Researcher: The surface our nanobody covers, on an XRE family transcriptional regulator, is mostly helical, with exposed hydrophobic side chains among charged ones. Residues are numbered sequentially along each chain, not by an antibody scheme.

The target is MDSASELRERVKTMRRSAMAAALRNINLHVFKSKASAKQLSEYVADRLEVEPIEVRLWLIGEGVPESHVAGLLAVLNENSVWARHQLLPSERLAKAYEEDLYA

The starting binder is QVQLVESGGGSVQAGGSLRLSCAASGVTSSFVIMGWFRQAPGKQREFVAAISESGSYTYYADSVKGRFTITRDNAKNTMYLQMDSLKPEDTAVYYCNAIDDDYDISGDNYWGQGTQVTVSS

Here is the predicted structure of the unmutated complex.
């Protein structure tokens, strides 16, 4: 419970942070870092055919849902190079990735 | 300046209920999203629930779905978390969180100082 539960929560935090990083990346490349969170949410929502508030809730919640990962990657990869694991790290990948940063 | 103040925490037996409040003050017209996070000692902060400005969209962590209900009263700038069927696993400090339209994606959200919830078996 303790170690496995902590890893699961860390993964959710990483997914939330990855969603924020994705929006910052879009802001940089599409809006020259001048868009508001509202504008970014609207931009992504239009492309993913969801409501803008859902995108905002992903930022506070647990990141991009699995059903929308491919769509978000398509948006990101118009101007960048992103892989699925950067948006949805697994427990195993999250542990390995963290260890590499501090090794 | 915007301030968020939680209240309503306390100790209850498992199966009991508590209602948390988060009152917002400061110069802002409305928050686009308000939500609750919780953190037990030595653990990562965990998302609990969030609610949109209109109240039309709510989102709950799986661990609390069906037991917790988030609401808000925009006239009072206050958000509530009704917690029913409480379990010892719900023991944590509960933090409210809010985002307004001026929030920069790279900037900080607004956070409260937290209120303790303790559930005894």

Modeller: All structures and outcomes here are predictions, and real binding may differ.

Researcher: The binder's Val32, in CDR1, rests against the target's Arg56. How does Val32Phe rank against the starting design?

Modeller: Below it in predicted binding, with no reliable placement on the target. The ring may be too bulky there, so we keep valine.

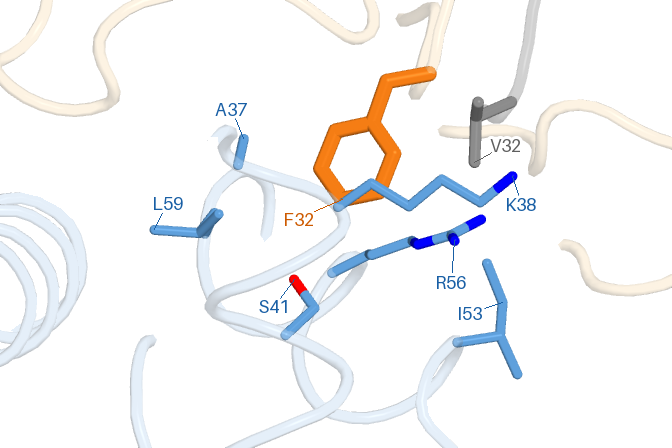
Val32Phe near target Lys38, Ile53 and Arg56, with the old side chain gray, the new one orange and target residues blue. Here and below, any dashes link polar atoms that lie close in one sampled model; the text follows the consensus of the predictions, so the two can differ.

Researcher: Tyr59, in the binder's CDR2, lies against target Gly61. Does Tyr59Phe raise binding?

Modeller: It doesn't; predicted binding is flat. Phenylalanine touches target Gly61 and Glu62, and the hydroxyl seems dispensable. Tyrosine stays.

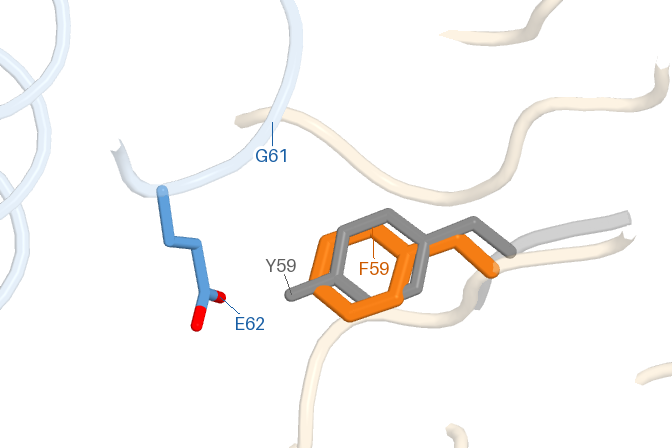
Tyr59Phe beside target Gly61 and Glu62.

Researcher: Next is Ala50Leu + Tyr59Val + Asn97Gly. Ala50 in CDR2 grazes target Leu57 and Ile60, Tyr59 meets Gly61, and Asn97 in CDR3 grazes Ile60. Which way does binding move?

Modeller: Downward in the prediction, and the complex becomes uncertain. Leucine might crowd the interface or glycine loosen CDR3, but this step cannot separate the replacements. None is kept.

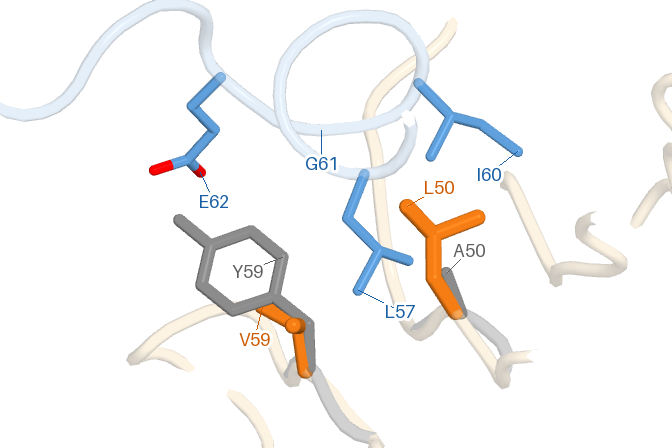
Ala50Leu + Tyr59Val laid onto the earlier pose, near target Leu57, Ile60 and Gly61.

Researcher: The binder's Ile105, in CDR3, sits against target Leu23, Arg24, Ala37 and Leu40. Is binding preserved with Ile105Tyr?

Modeller: Yes, predicted binding is essentially preserved. Tyrosine trades target Ala37 for Leu59 and holds the rest, so this greasy patch apparently accepts a ring. Isoleucine stays.

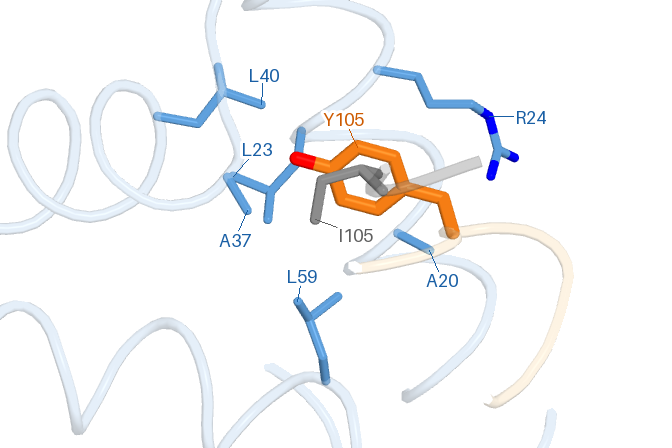
Ile105Tyr among target Leu23, Arg24, Leu40 and Leu59.

Researcher: Binder Asn97 only brushes target Ile60. Would binding suffer with Asn97Ile?

Modeller: No, it is predicted to improve, making this the current lead. Isoleucine still only brushes Ile60, so its own contacts don't explain the gain. Binder Tyr103 now leans on target Arg56, perhaps reflecting a shift in CDR3.

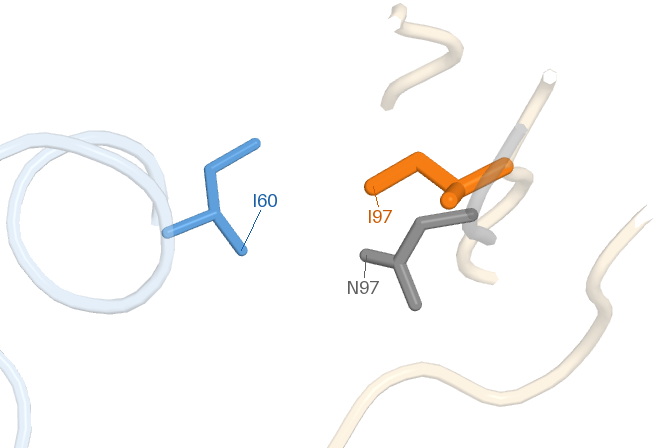
Asn97Ile near target Ile60.

Researcher: Binder Val32 now lightly touches target Ile53 and Arg56. Where does Val32Ile rank?

Modeller: Level with the current lead in the model. Isoleucine presses on Arg56, but that residue loses a backbone hydrogen bond with binder Asp100 and its contact with binder Tyr103. These may cancel out, and valine stays.

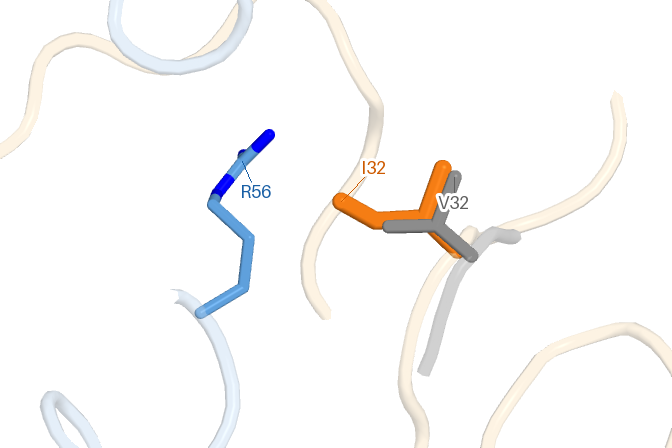
Val32Ile beside target Arg56.

Researcher: In CDR2, Tyr57 covers target Glu51, Ile53, Glu54 and Leu57, while Tyr59 meets Gly61. Does Tyr57His + Tyr59Lys raise binding?

Modeller: It does in the prediction, and both enter the current lead. Histidine hydrogen-bonds to target Glu51 and holds Ile53, lysine lies against Gly61, and binder Tyr103 leaves target Arg56. A hydrogen-bond donor and a positive charge plausibly suit this glutamate-rich edge, though neither can be credited alone.

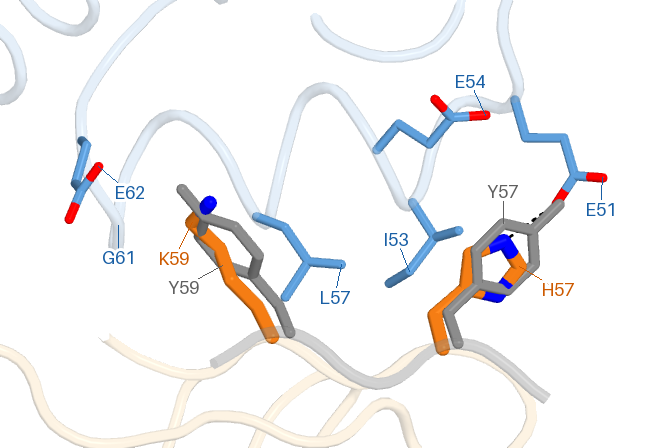
Tyr57His + Tyr59Lys with target Glu51, Ile53, Gly61 and Glu62.

Researcher: Binder Ala50 barely reaches target Leu57 and Ile60. In which direction does Ala50Phe take binding?

Modeller: Steeply downward, by the prediction. The ring contacts both residues and binder Tyr103 regains target Arg56, but framework Phe47 loses target Gly61. The ring probably wedges into a space suited to something small, which would also fit the earlier variant containing Ala50Leu. Alanine stays.

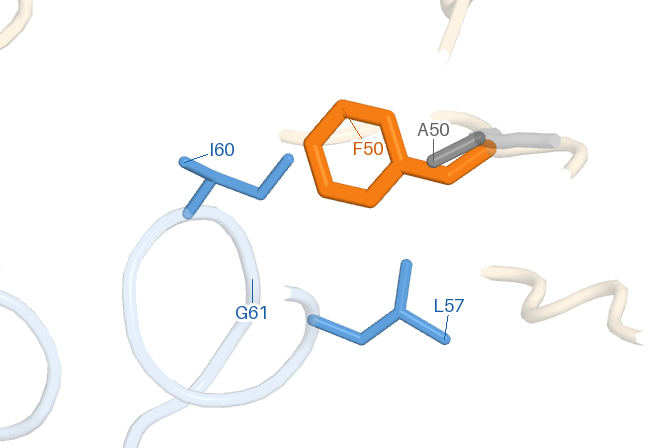
Ala50Phe against target Leu57, Ile60 and Gly61.

Researcher: Binder Ile105 still covers target Leu23, Arg24, Ala37 and Leu40. Is binding preserved with Ile105Pro?

Modeller: No, predicted binding is reduced, so we drop it. Proline contacts only target Ala20 and Leu23. It probably lacks the reach for this patch and may constrain the loop.

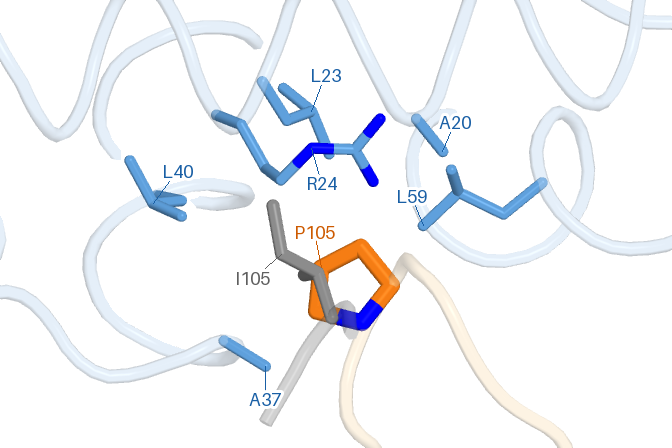
Ile105Pro near target Ala20, Leu23 and Leu40.

Researcher: Would binding suffer with Ile105Leu, on that same patch?

Modeller: No, it is expected to hold steady. Leucine keeps isoleucine's partners and adds target Leu59. As with tyrosine, enough hydrophobic bulk seems to matter more than exact shape. The current lead is unchanged.

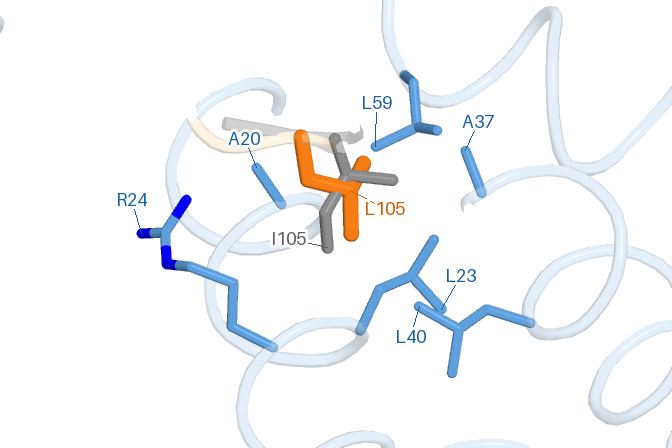
Ile105Leu among target Leu23, Arg24, Ala37, Leu40 and Leu59.

Researcher: Asp101, in the binder's CDR3, forms a salt bridge with target Arg56 and rests against Lys38. How does Asp101Ser rank?

Modeller: Far below the current lead in predicted binding. A backbone hydrogen bond to Arg56 replaces the salt bridge, and binder Val32 moves against that arginine. Serine presumably cannot stand in for a carboxylate between positive side chains. Aspartate stays.

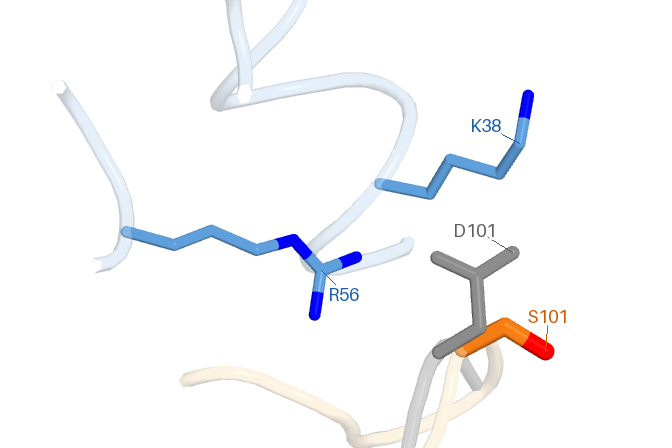
Asp101Ser with target Lys38 and Arg56.

Researcher: Binder His57 hydrogen-bonds to target Glu51 and contacts Ile53. Does His57Asn raise binding?

Modeller: It doesn't; it lowers predicted binding. Asparagine loses the hydrogen bond and only skims target Ile53 and Leu57, although binder Ala50 settles onto target Ile60. A ring, whether histidine or tyrosine, seems to reach this surface better. Histidine stays.

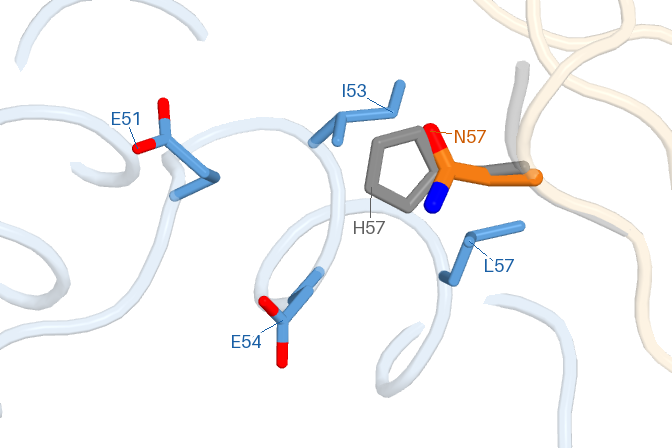
His57Asn near target Glu51, Ile53 and Leu57.

Researcher: Binder Lys59 lies against target Gly61. Which way does Lys59Leu move binding?

Modeller: Upward: predicted binding improves, and this becomes the current lead. Leucine contacts target Leu57 instead, a hydrophobic pairing that probably buries more greasy surface. Lysine's charge was apparently unnecessary.

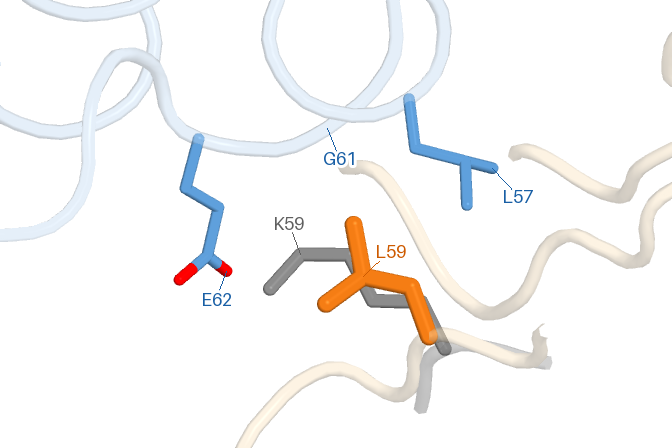
Lys59Leu with target Leu57, Gly61 and Glu62.

Researcher: Tyr103, in the binder's CDR3, just grazes target Ala37 and Arg56. Is binding preserved with Tyr103Trp?

Modeller: Yes, it is essentially preserved in the model. Tryptophan reaches the target's Leu59, but that contact appears to add little, so we keep tyrosine.

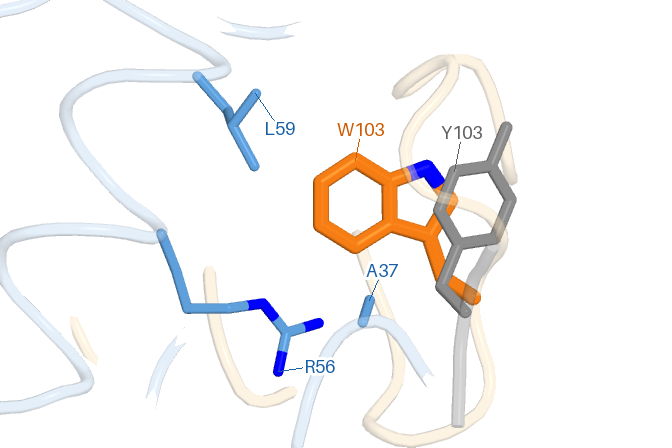
Tyr103Trp near target Ala37, Arg56 and Leu59.

Researcher: Consider Val32Ile + Ser56Arg + Tyr103Trp. Val32 skims target Ile53 and Arg56, the binder's Ser56 in CDR2 has no lasting contact, and Tyr103 grazes target Ala37 and Arg56. Would binding suffer?

Modeller: No, it is predicted to hold steady. Isoleucine contacts target Ile53 and Arg56, tryptophan meets target Arg56 and Leu59, and the new arginine barely reaches target Glu51. Binder Asp101 gains a salt bridge to target Lys38, while binder Ile105 loses target Leu40. Gains and losses may balance, and nothing carries forward.

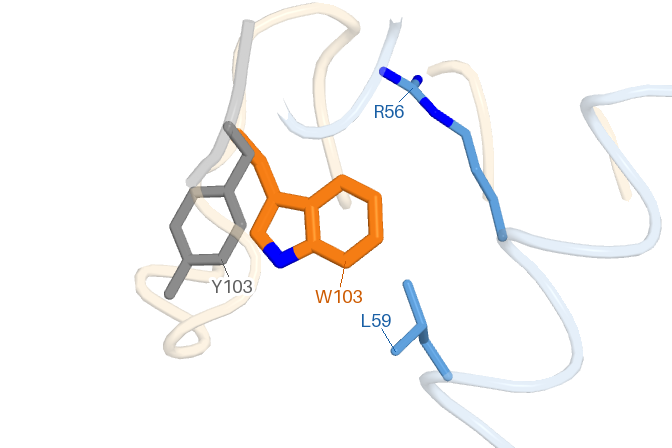
Tyr103Trp in this combination, beside target Arg56 and Leu59.

Researcher: With binder Val32 still skimming target Ile53 and Arg56, how does Val32Ile alone rank in this background?

Modeller: Level with the current lead, as computed. Isoleucine again rests on Arg56, so the extra carbon seems tolerated without helping. Valine stays.

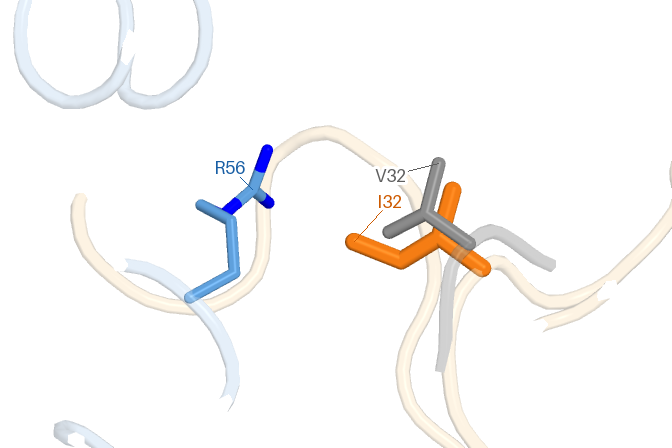
Val32Ile against target Arg56.

Researcher: Now take Val32Ile + Ile97Asn + Tyr103Trp. Val32 and Tyr103 have those same light contacts, and Ile97 makes no consistent contact with the target. Does this raise binding?

Modeller: It does, according to the prediction, and all three enter the current lead. Tryptophan now lies against target Ala20, Leu23, Arg24 and Leu59. Ile32 contacts target Lys38 and Arg56, and the restored Asn97 brushes target Ile60.

Elsewhere, binder Asp101 exchanges its salt bridge with target Arg56 for a hydrogen bond to target Ser36. Binder Phe47 gains target Glu62 and binder Ile99 gains target Leu59, while binder Ile33 loses target Ile53 and binder Ile105 loses target Ala37.

CDR3 seems to resettle with tryptophan on the hydrophobic patch. Val32Ile and Tyr103Trp each left predicted binding flat, and Asn97Ile improved it earlier, so the gain probably depends on the combination.

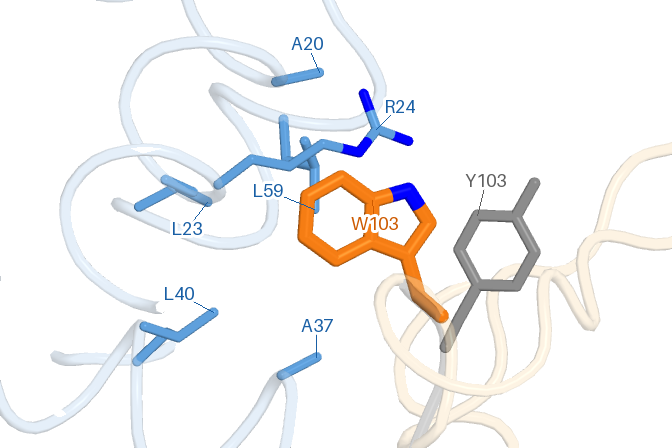
Tyr103Trp with the old binder laid onto the new pose, among target Ala20, Leu23, Arg24 and Leu59.

Researcher: In CDR1, Ile33 covers target Arg56, Leu57 and Ile60, and Met34 grazes Ile60. In CDR3, Asp104 forms a salt bridge with target Arg24 and a hydrogen bond to Asn27. Which way does Ile33Asn + Met34Asn + Asp104Phe take binding?

Modeller: Sharply downward in the prediction, with no dependable pose, so none is kept. Asparagine suits hydrophobic surroundings poorly, and phenylalanine cannot supply aspartate's polar bonds. Any of these could contribute.

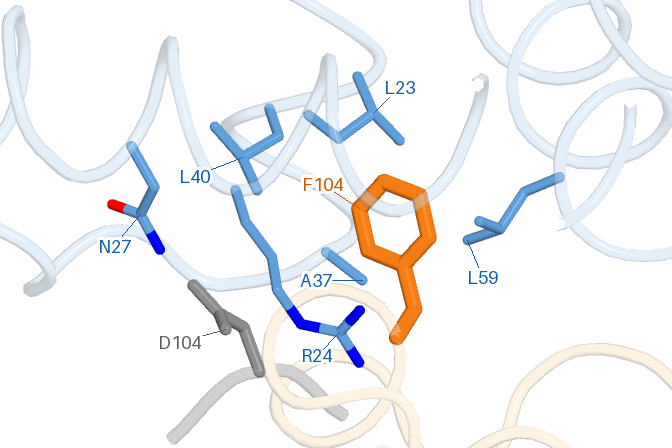
Asp104Phe laid onto the earlier pose, near target Leu23, Arg24 and Asn27.

Researcher: Which design is best overall?

Modeller: The one from the Val32Ile + Ile97Asn + Tyr103Trp step. Relative to the start it carries Val32Ile + Tyr57His + Tyr59Leu + Tyr103Trp, with far better predicted binding and a confidently modelled interface.

Its sequence is QVQLVESGGGSVQAGGSLRLSCAASGVTSSFIIMGWFRQAPGKQREFVAAISESGSHTLYADSVKGRFTITRDNAKNTMYLQMDSLKPEDTAVYYCNAIDDDWDISGDNYWGQGTQVTVSS

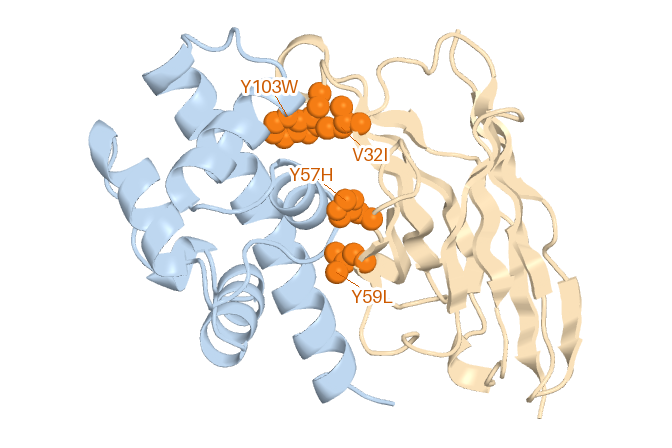
The whole final complex, with the target pale blue, the binder pale orange and side chains that differ from the start as orange spheres.

Researcher: What does this target want from a binder?

Modeller: The predictions favor hydrophobic cover for the target's Leu57, Leu59 and Ile60, supplied by binder Ile33, Phe37, Phe47, Leu59 and Ile99. They also favor substantial hydrophobic bulk near target Leu23. Isoleucine, leucine or tyrosine at binder position 105 serves in earlier designs, and Trp103 does so in the final combination.

Around that core, they favor a ring such as binder His57 on target Ile53, and acidic residues near the target's basic ones. Binder Asp101 ends up hydrogen-bonded to target Ser36 and the backbone of Ala37 and Lys38. Binder Asp104 pairs with target Arg24, though it is never replaced alone.

On the binder, they favor keeping position 50 small and position 32 aliphatic, and judging position 97 together with its loop. They argue against phenylalanine at 32 or 50, asparagine at 57, serine at 101 and proline at 105.